Biochemist: How does a small helical protein grip a surface where greasy side chains lie among charges and exposed backbone groups? Our target is an anti-sigma factor antagonist from the Terrabacteria group.

The target sequence is: MTEATATMDVRNVSQTASVIDIKGDLTADSEDVLMAAYGKAAGERTRAIVLNFSGLQYMNSGGIGLLVTMLVRATRQGQRLLAFGLSEHYRQIFELTSLDEAVEIHEGEHDALAAGGAA

The starting 72-residue minibinder is: SPSPEEERRIEIMFALFRRLTKIIIRLQRKLDRDGDDPGTIRTLEKAVRAHRAAANGRLEEAARLLAEVLAA

The two are predicted to dock like this:
Amino acid sequence: MTEATATMDVRNVSQTASVIDIKGDLTADSEDVLMAAYGKAAGERTRAIVLNFSGLQYMNSGGIGLLVTMLVRATRQGQRLLAFGLSEHYRQIFELTSLDEAVEIHEGEHDALAAGGAA
Amino acid sequence: SPSPEEERRIEIMFALFRRLTKIIIRLQRKLDRDGDDPGTIRTLEKAVRAHRAAANGRLEEAARLLAEVLAA
């Protein structure tokens, strides 16, 4: 279940906010799973999409590329991306790639949802 | 363990990621402020293509596309 695959469960927590629970490996092979999750998360009134990385086991450059693709789609639809559950290692990767400048990193789900609703 | 050449390519990849991500963010904010300008949209699409090329290890293609983005 963990080899080059990811699962992504979508929770629509309100009319304006959704959470994507990411588990497993996020690589270029994850494109269909990620984009399907985005489609489920992005309703007409959605303003915030929160990425839960607590179940992430591995992410490579291909996965980062997919996150940027999703970022561009979300931003064009007026949706903010937020994240929680990043390990120290992957937080550093976000910083090294400047993805932290576009994806708001928070310590937990409650904090991320509050930030996404306060906008 | 990566060779010196592999280490250098990884460093170039991260530099491209950082620069392209900042460009993408700037272009997205410009579209938010100024509305959908076709030229800006085309440049944004090219920047995303450059980022995906770098992500797939095609660093030379990514650099060429970045140069086109910077010239626009």

Structural biologist: It has to cover the nonpolar parts without stranding the polar ones. All the structures and outcomes here are computed predictions, not measurements. Each mutant is compared with the parent, the best design so far, and residues are the binder's unless assigned to the target.

Biochemist: Assume D36→R is introduced, where a loop aspartate forms a salt bridge with target R76. Is binding predicted to drop?

Structural biologist: Yes, it's predicted to drop. R36 puts a positive charge beside target R76, probably turning attraction into repulsion.

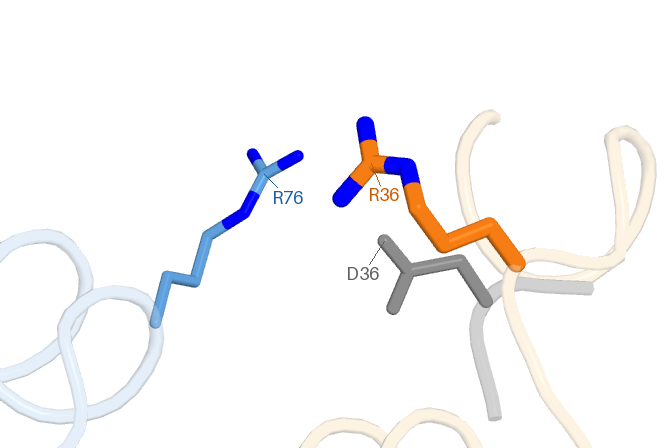
D36→R beside target R76, with the old side chain gray, the new one orange and target residues blue. Here and below, any dashes link polar atoms that lie close in one sampled model; only those that persist from model to model count as bonds in the text.

Biochemist: On helix 1, F17 rests against target S61 and T97. On helix 2, R52 pairs with target E31, touches target G65 and hydrogen-bonds to target T69. Does F17→H/R52→N strengthen the binder's hold?

Structural biologist: No, predicted binding gets weaker. H17 keeps only target T97, and N52 only target T69. The salt bridges from positions 52 and 36 both disappear, which may explain it.

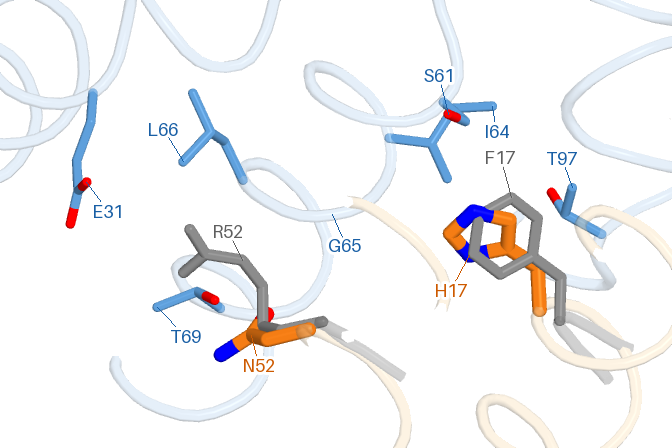
F17→H/R52→N with target E31, S61, G65, T69 and T97.

Biochemist: R29 on helix 1 has no steady target contact, and V48 on helix 2 meets target V72. Does R29→Y/V48→I strengthen binding?

Structural biologist: No, predicted binding is far weaker. The binder can't be placed reliably, so no contacts explain why.

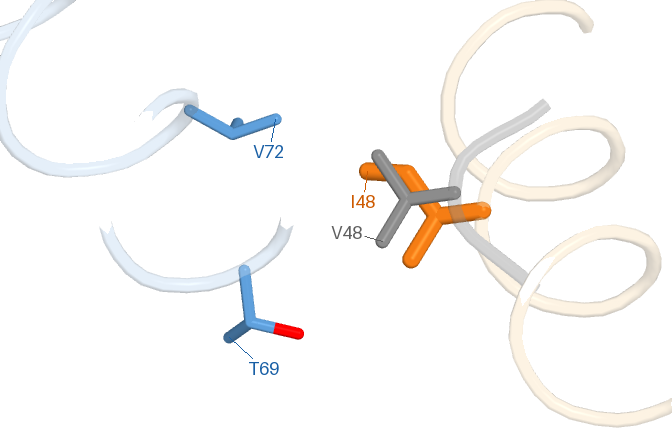
V48→I with target T69 and V72.

Biochemist: I25 on helix 1 lies against target E101 and A102, while R52 bridges to target E31. Does I25→M/R52→K cost us anything?

Structural biologist: Yes, much of the predicted binding is lost. Both replacements look conservative, but the modelled complex is too uncertain to blame either.

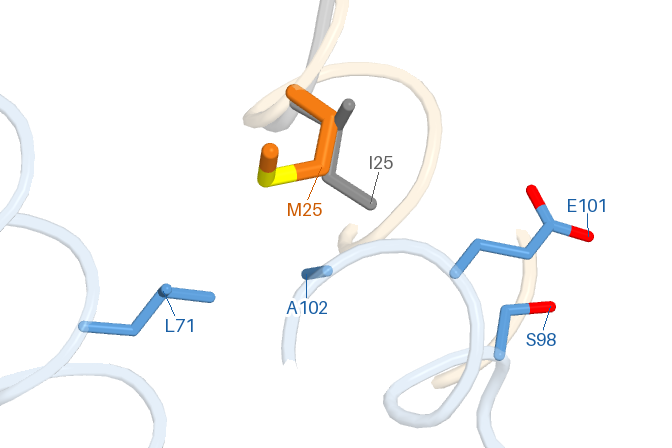
I25→M with target E101 and A102.

Biochemist: On helix 1, E11 lacks a steady target partner, while Q28 touches target V72 and T75 and hydrogen-bonds to that valine's backbone. Does E11→I/Q28→L lose affinity?

Structural biologist: No, it gains predicted affinity and becomes the parent. L28 gives up the hydrogen bond but lies against target V72, T75 and R76. That packing may help, though I11 could contribute without touching the target.

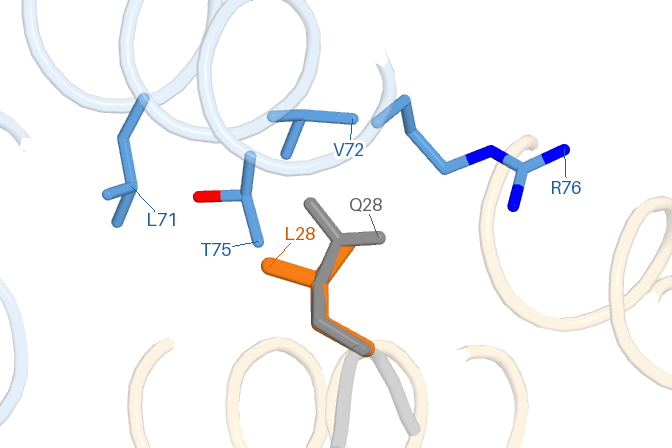
Q28→L with target V72, T75 and R76.

Biochemist: What affinity change is expected for I25→L/D36→I, given that I25 meets target E101 and A102, and D36 pairs with target R76?

Structural biologist: A large decrease. L25 keeps both neighbours, but I36 cannot form the salt bridge, a plausible cost. L31 also leaves target R76, and V48 leaves target V72.

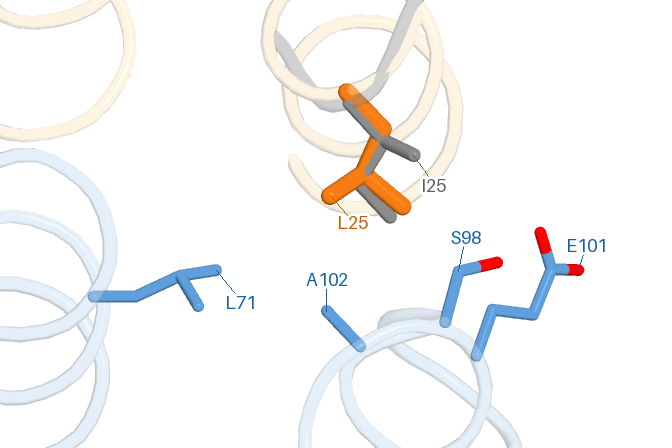
I25→L with target E101 and A102.

Biochemist: T21 on helix 1 hydrogen-bonds to the backbone of target T97 and touches target S98. Assume T21→S/D36→R, again removing the partner of target R76. Is binding predicted to drop?

Structural biologist: Yes, it's predicted to drop sharply, with no dependable binding geometry. R36 is unfavorable alone, so repulsion may contribute.

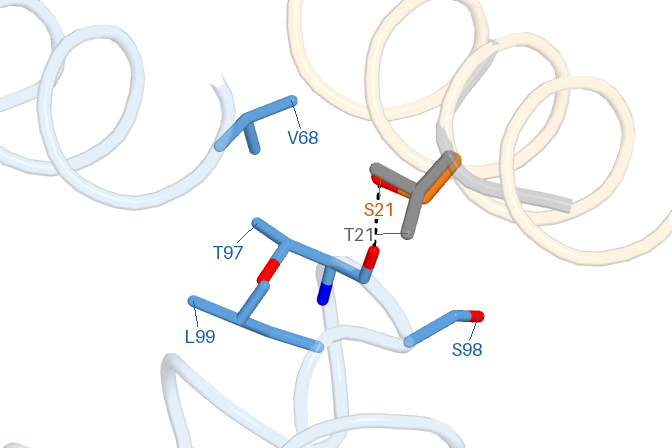
T21→S with target T97 and S98.

Biochemist: Does F17→I/T21→S strengthen the hold? F17 touches target S61 and T97, and T21 meets target T97 and S98.

Structural biologist: Yes, modelled binding strengthens, and this becomes the parent. I17 touches only target T97, and S21 keeps just the backbone hydrogen bond. R18 now reaches target T97 and I24 reaches target V68, so the helix may settle better.

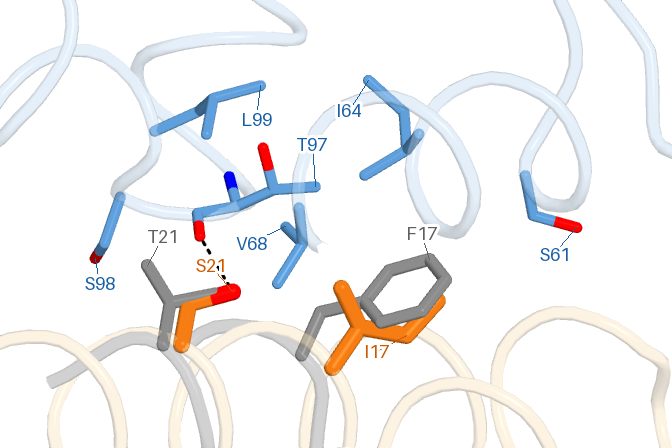
F17→I/T21→S with target S61, V68, T97 and S98.

Biochemist: Does I25→V/R52→K strengthen binding? I25 covers target E101 and A102, and R52 meets target E31 and G65.

Structural biologist: No, predicted binding gets much weaker. V25 only grazes target A102, and K52 keeps the salt bridge but leaves target G65. The contacts just gained by R18 and I24 go too, suggesting that preserved charge cannot offset lost packing.

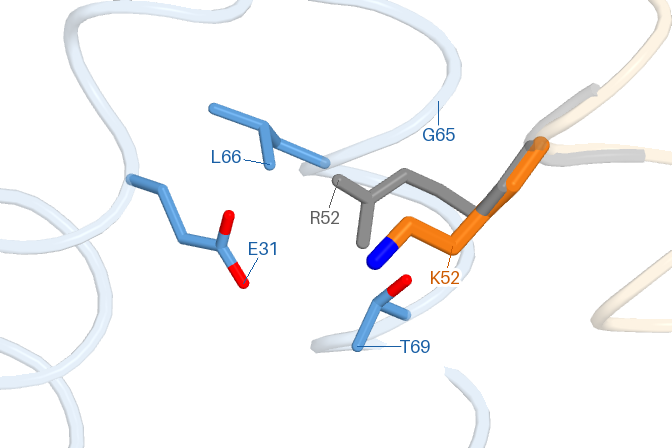
R52→K with target E31 and G65.

Biochemist: S21 bonds to the backbone of target T97. Does going back with S21→T cost us anything?

Structural biologist: No, it gains predicted binding and is carried forward. Threonine keeps that bond and recovers contact with target S98, probably thanks to its extra methyl group. That points to I17 as the helpful half of the earlier pair.

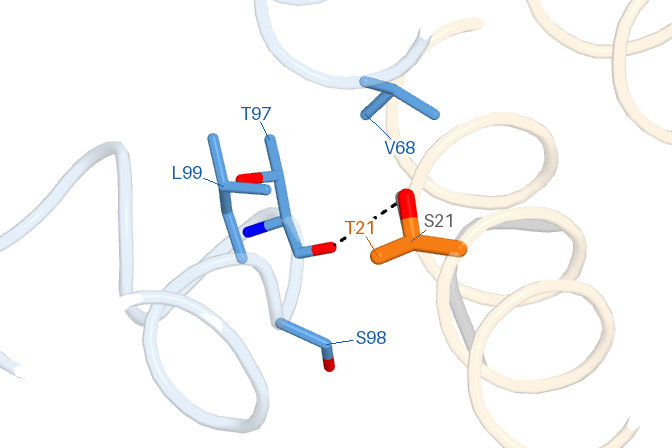
S21→T with target T97 and S98.

Biochemist: I17 touches target T97, and H51 on helix 2 lies against target I64 and V68. Does I17→M/H51→F lose affinity?

Structural biologist: Yes, predicted affinity is lost. Yet M17 adds target S61 and I64, and F51 adds target G65, so the contacts don't explain the loss.

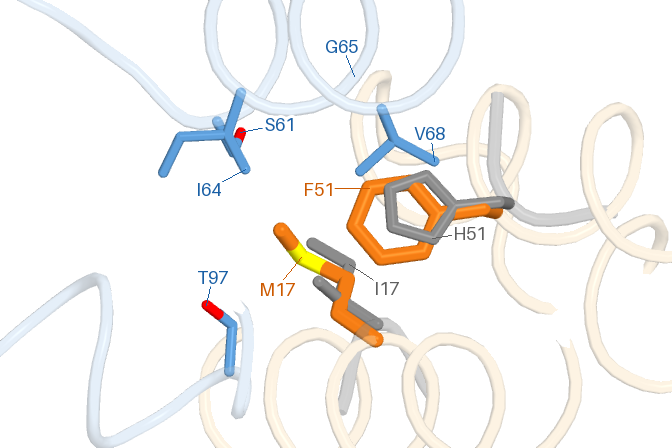
I17→M/H51→F with target S61, I64, G65, V68 and T97.

Biochemist: L31 on helix 1 leans on target R76, and the backbone of A55 on helix 2 hydrogen-bonds to target S61 and G62. What change is expected for L31→H/A55→L?

Structural biologist: A large decrease in predicted affinity. H31 scarcely reaches target R76. L55 presses against target S61 and I64 but loses the bond to target G62, so its bulk may hold the backbones apart.

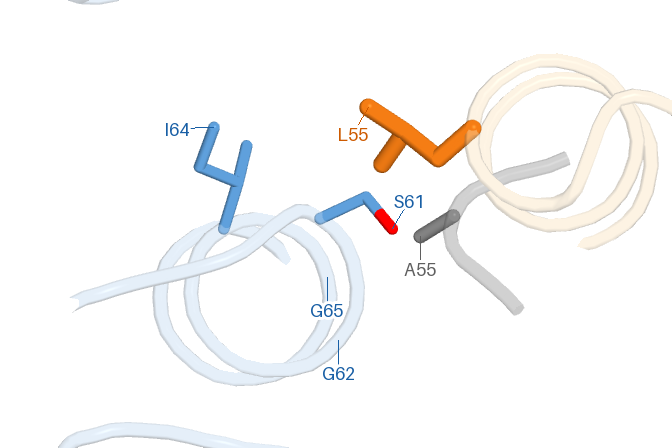
A55→L with target S61, G62 and I64.

Biochemist: Assume E7→R/H51→F. E7 on helix 1 has no steady target contact, and H51 meets target I64 and V68. Is binding predicted to drop?

Structural biologist: Yes, it's predicted to drop steeply. F51 again adds target G65, while A55 loses its bond to target G62. Both mutants carrying F51 fare worse, hinting that the larger, nonpolar ring fits poorly, though neither isolates it.

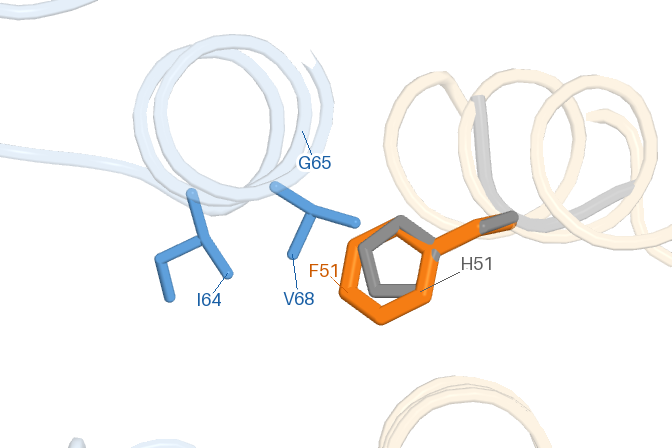
H51→F with target I64, G65 and V68.

Biochemist: I41 on helix 2 just brushes target R76, and R52 meets target E31 and G65. Does I41→W/R52→Q strengthen the hold?

Structural biologist: No, computed binding gets weaker. W41 settles against target R76, and Q52 hydrogen-bonds to target T69 and the backbone of target G65. Those gains may not repay the lost salt bridge and V48's lost contact with target V72.

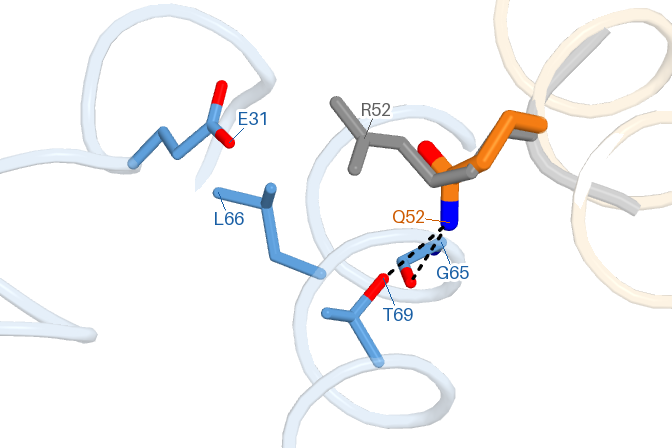
R52→Q with target E31, G65 and T69.

Biochemist: Does E7→R/L28→Q strengthen binding? E7 has no steady target partner, and L28 touches target V72, T75 and R76.

Structural biologist: Yes, predicted binding strengthens, making this the parent. Q28 leaves target R76 but regains the backbone bond to target V72, while R7 makes no lasting contact. Position 28 has now changed in both directions in improved mutants, so the accompanying replacements may matter in ways the contacts don't show.

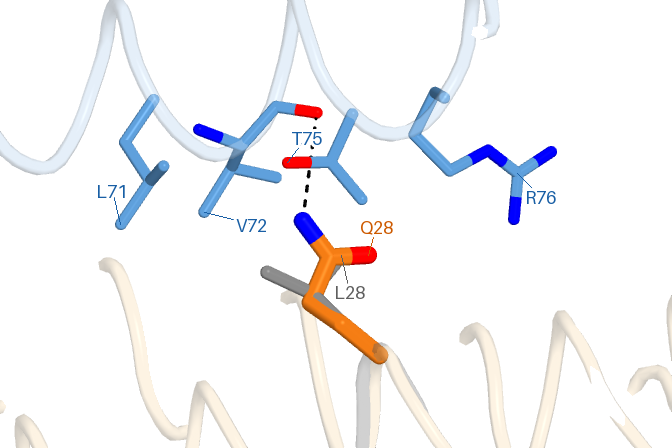
L28→Q with target V72, T75 and R76.

Biochemist: Does I25→V alone cost us anything, where isoleucine meets target E101 and A102?

Structural biologist: Yes, predicted binding is lost. Valine only skims target A102. With one carbon fewer, it is probably too short to fill the space.

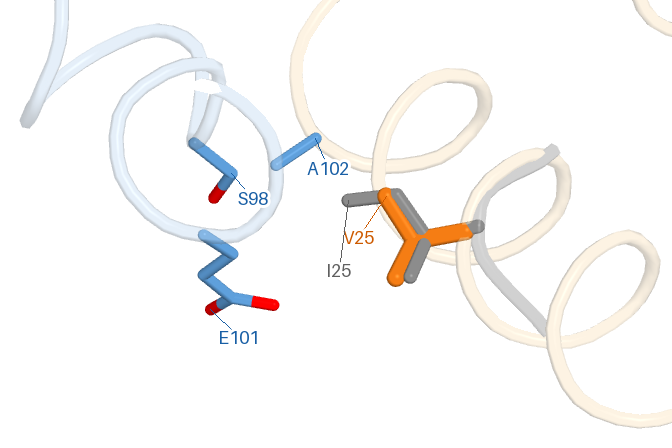
I25→V with target S98, E101 and A102.

Biochemist: F14 on helix 1 covers target L96 and T97, and Q28 bonds to the backbone of target V72. Does F14→Y/Q28→L lose affinity?

Structural biologist: No, predicted affinity is roughly preserved, and the parent stays. Y14 keeps the same neighbours, L28 trades its hydrogen bond for contact with target R76, and R52 loses its bond to target T69. Gains and losses may cancel.

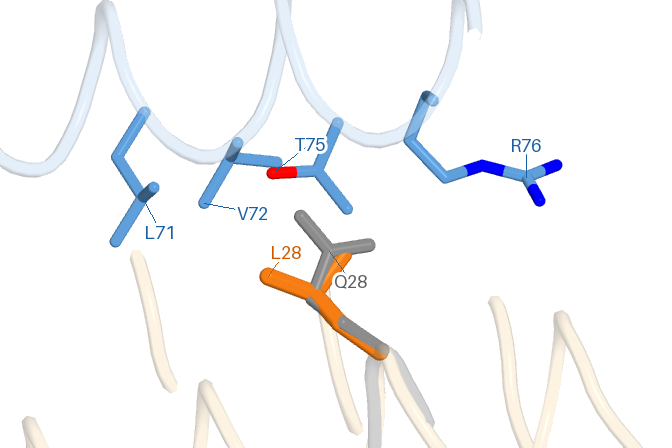
Q28→L with target V72, T75 and R76.

Biochemist: T21 bonds to the backbone of target T97 and touches target S98. What affinity change is expected for T21→Y?

Structural biologist: A large decrease. Tyrosine reaches target V68, L71, S98 and L99 and makes new backbone hydrogen bonds, but loses the original one. R18 and K22 also lose contacts, suggesting that the ring displaces its neighbours.

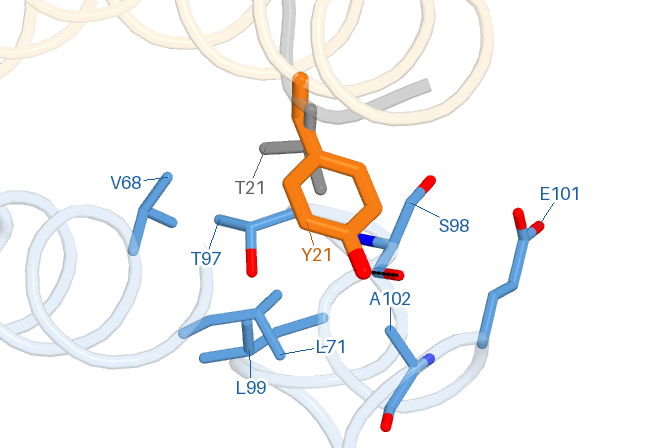
T21→Y with target V68, L71, T97, S98 and L99.

Biochemist: On helix 2, V48 meets target V72, and N56 lightly touches target A28 and G62. Assume V48→W/N56→F. Is binding predicted to drop?

Structural biologist: Yes, it's predicted to drop a long way. W48 adds packing and a hydrogen bond with target T69, and F56 lies against target A28 and G62. But Q28 loses its packing against target V72, and R52 leaves target G65, so the rings may wedge the surfaces apart.

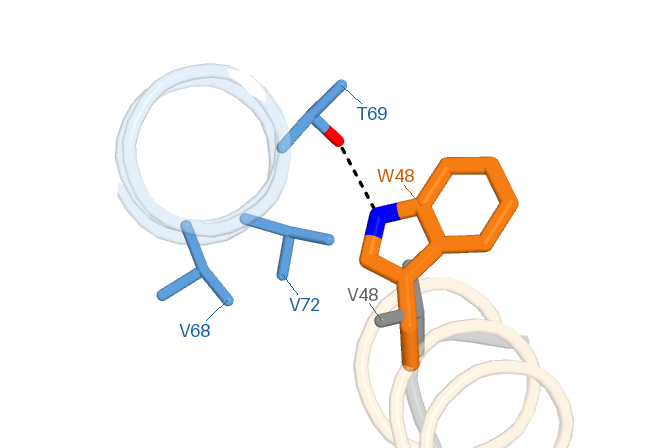
V48→W with target V68, T69 and V72.

Biochemist: Which design comes out best overall?

Structural biologist: The one differing from the start by E7→R/E11→I/F17→I. It is predicted to bind far better than the start, with a confidently modelled interface.

Its sequence is: SPSPEERRRIIIMFALIRRLTKIIIRLQRKLDRDGDDPGTIRTLEKAVRAHRAAANGRLEEAARLLAEVLAA

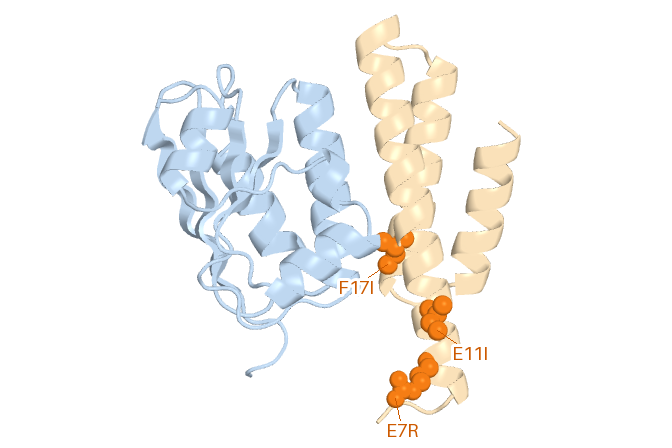
The whole final complex, with the target pale blue, the binder pale orange and the side chains of E7→R/E11→I/F17→I as orange spheres.

Biochemist: So what does this target want from a binder?

Structural biologist: On helix 1, the predictions favor an aromatic ring at 14 and isoleucine at 17 against target T97, threonine at 21 to bond to that residue's backbone, and isoleucine at 25 to reach target E101 and A102. R18 adds hydrogen bonds to the target backbone, while position 28 seems to accept glutamine or leucine.

They also favor complementary charges: K22 for target E101, D36 for target R76 and R52 for target E31. On helix 2, they favor keeping V48 against target V72, H51 against target I64 and V68, and a small A55 beside target S61 and G62, though that evidence comes from paired replacements. They argue against a positive charge at 36, a shorter side chain at 25, and bulk at 21 or, less certainly, at 48, 51 and 55, even when it adds contacts.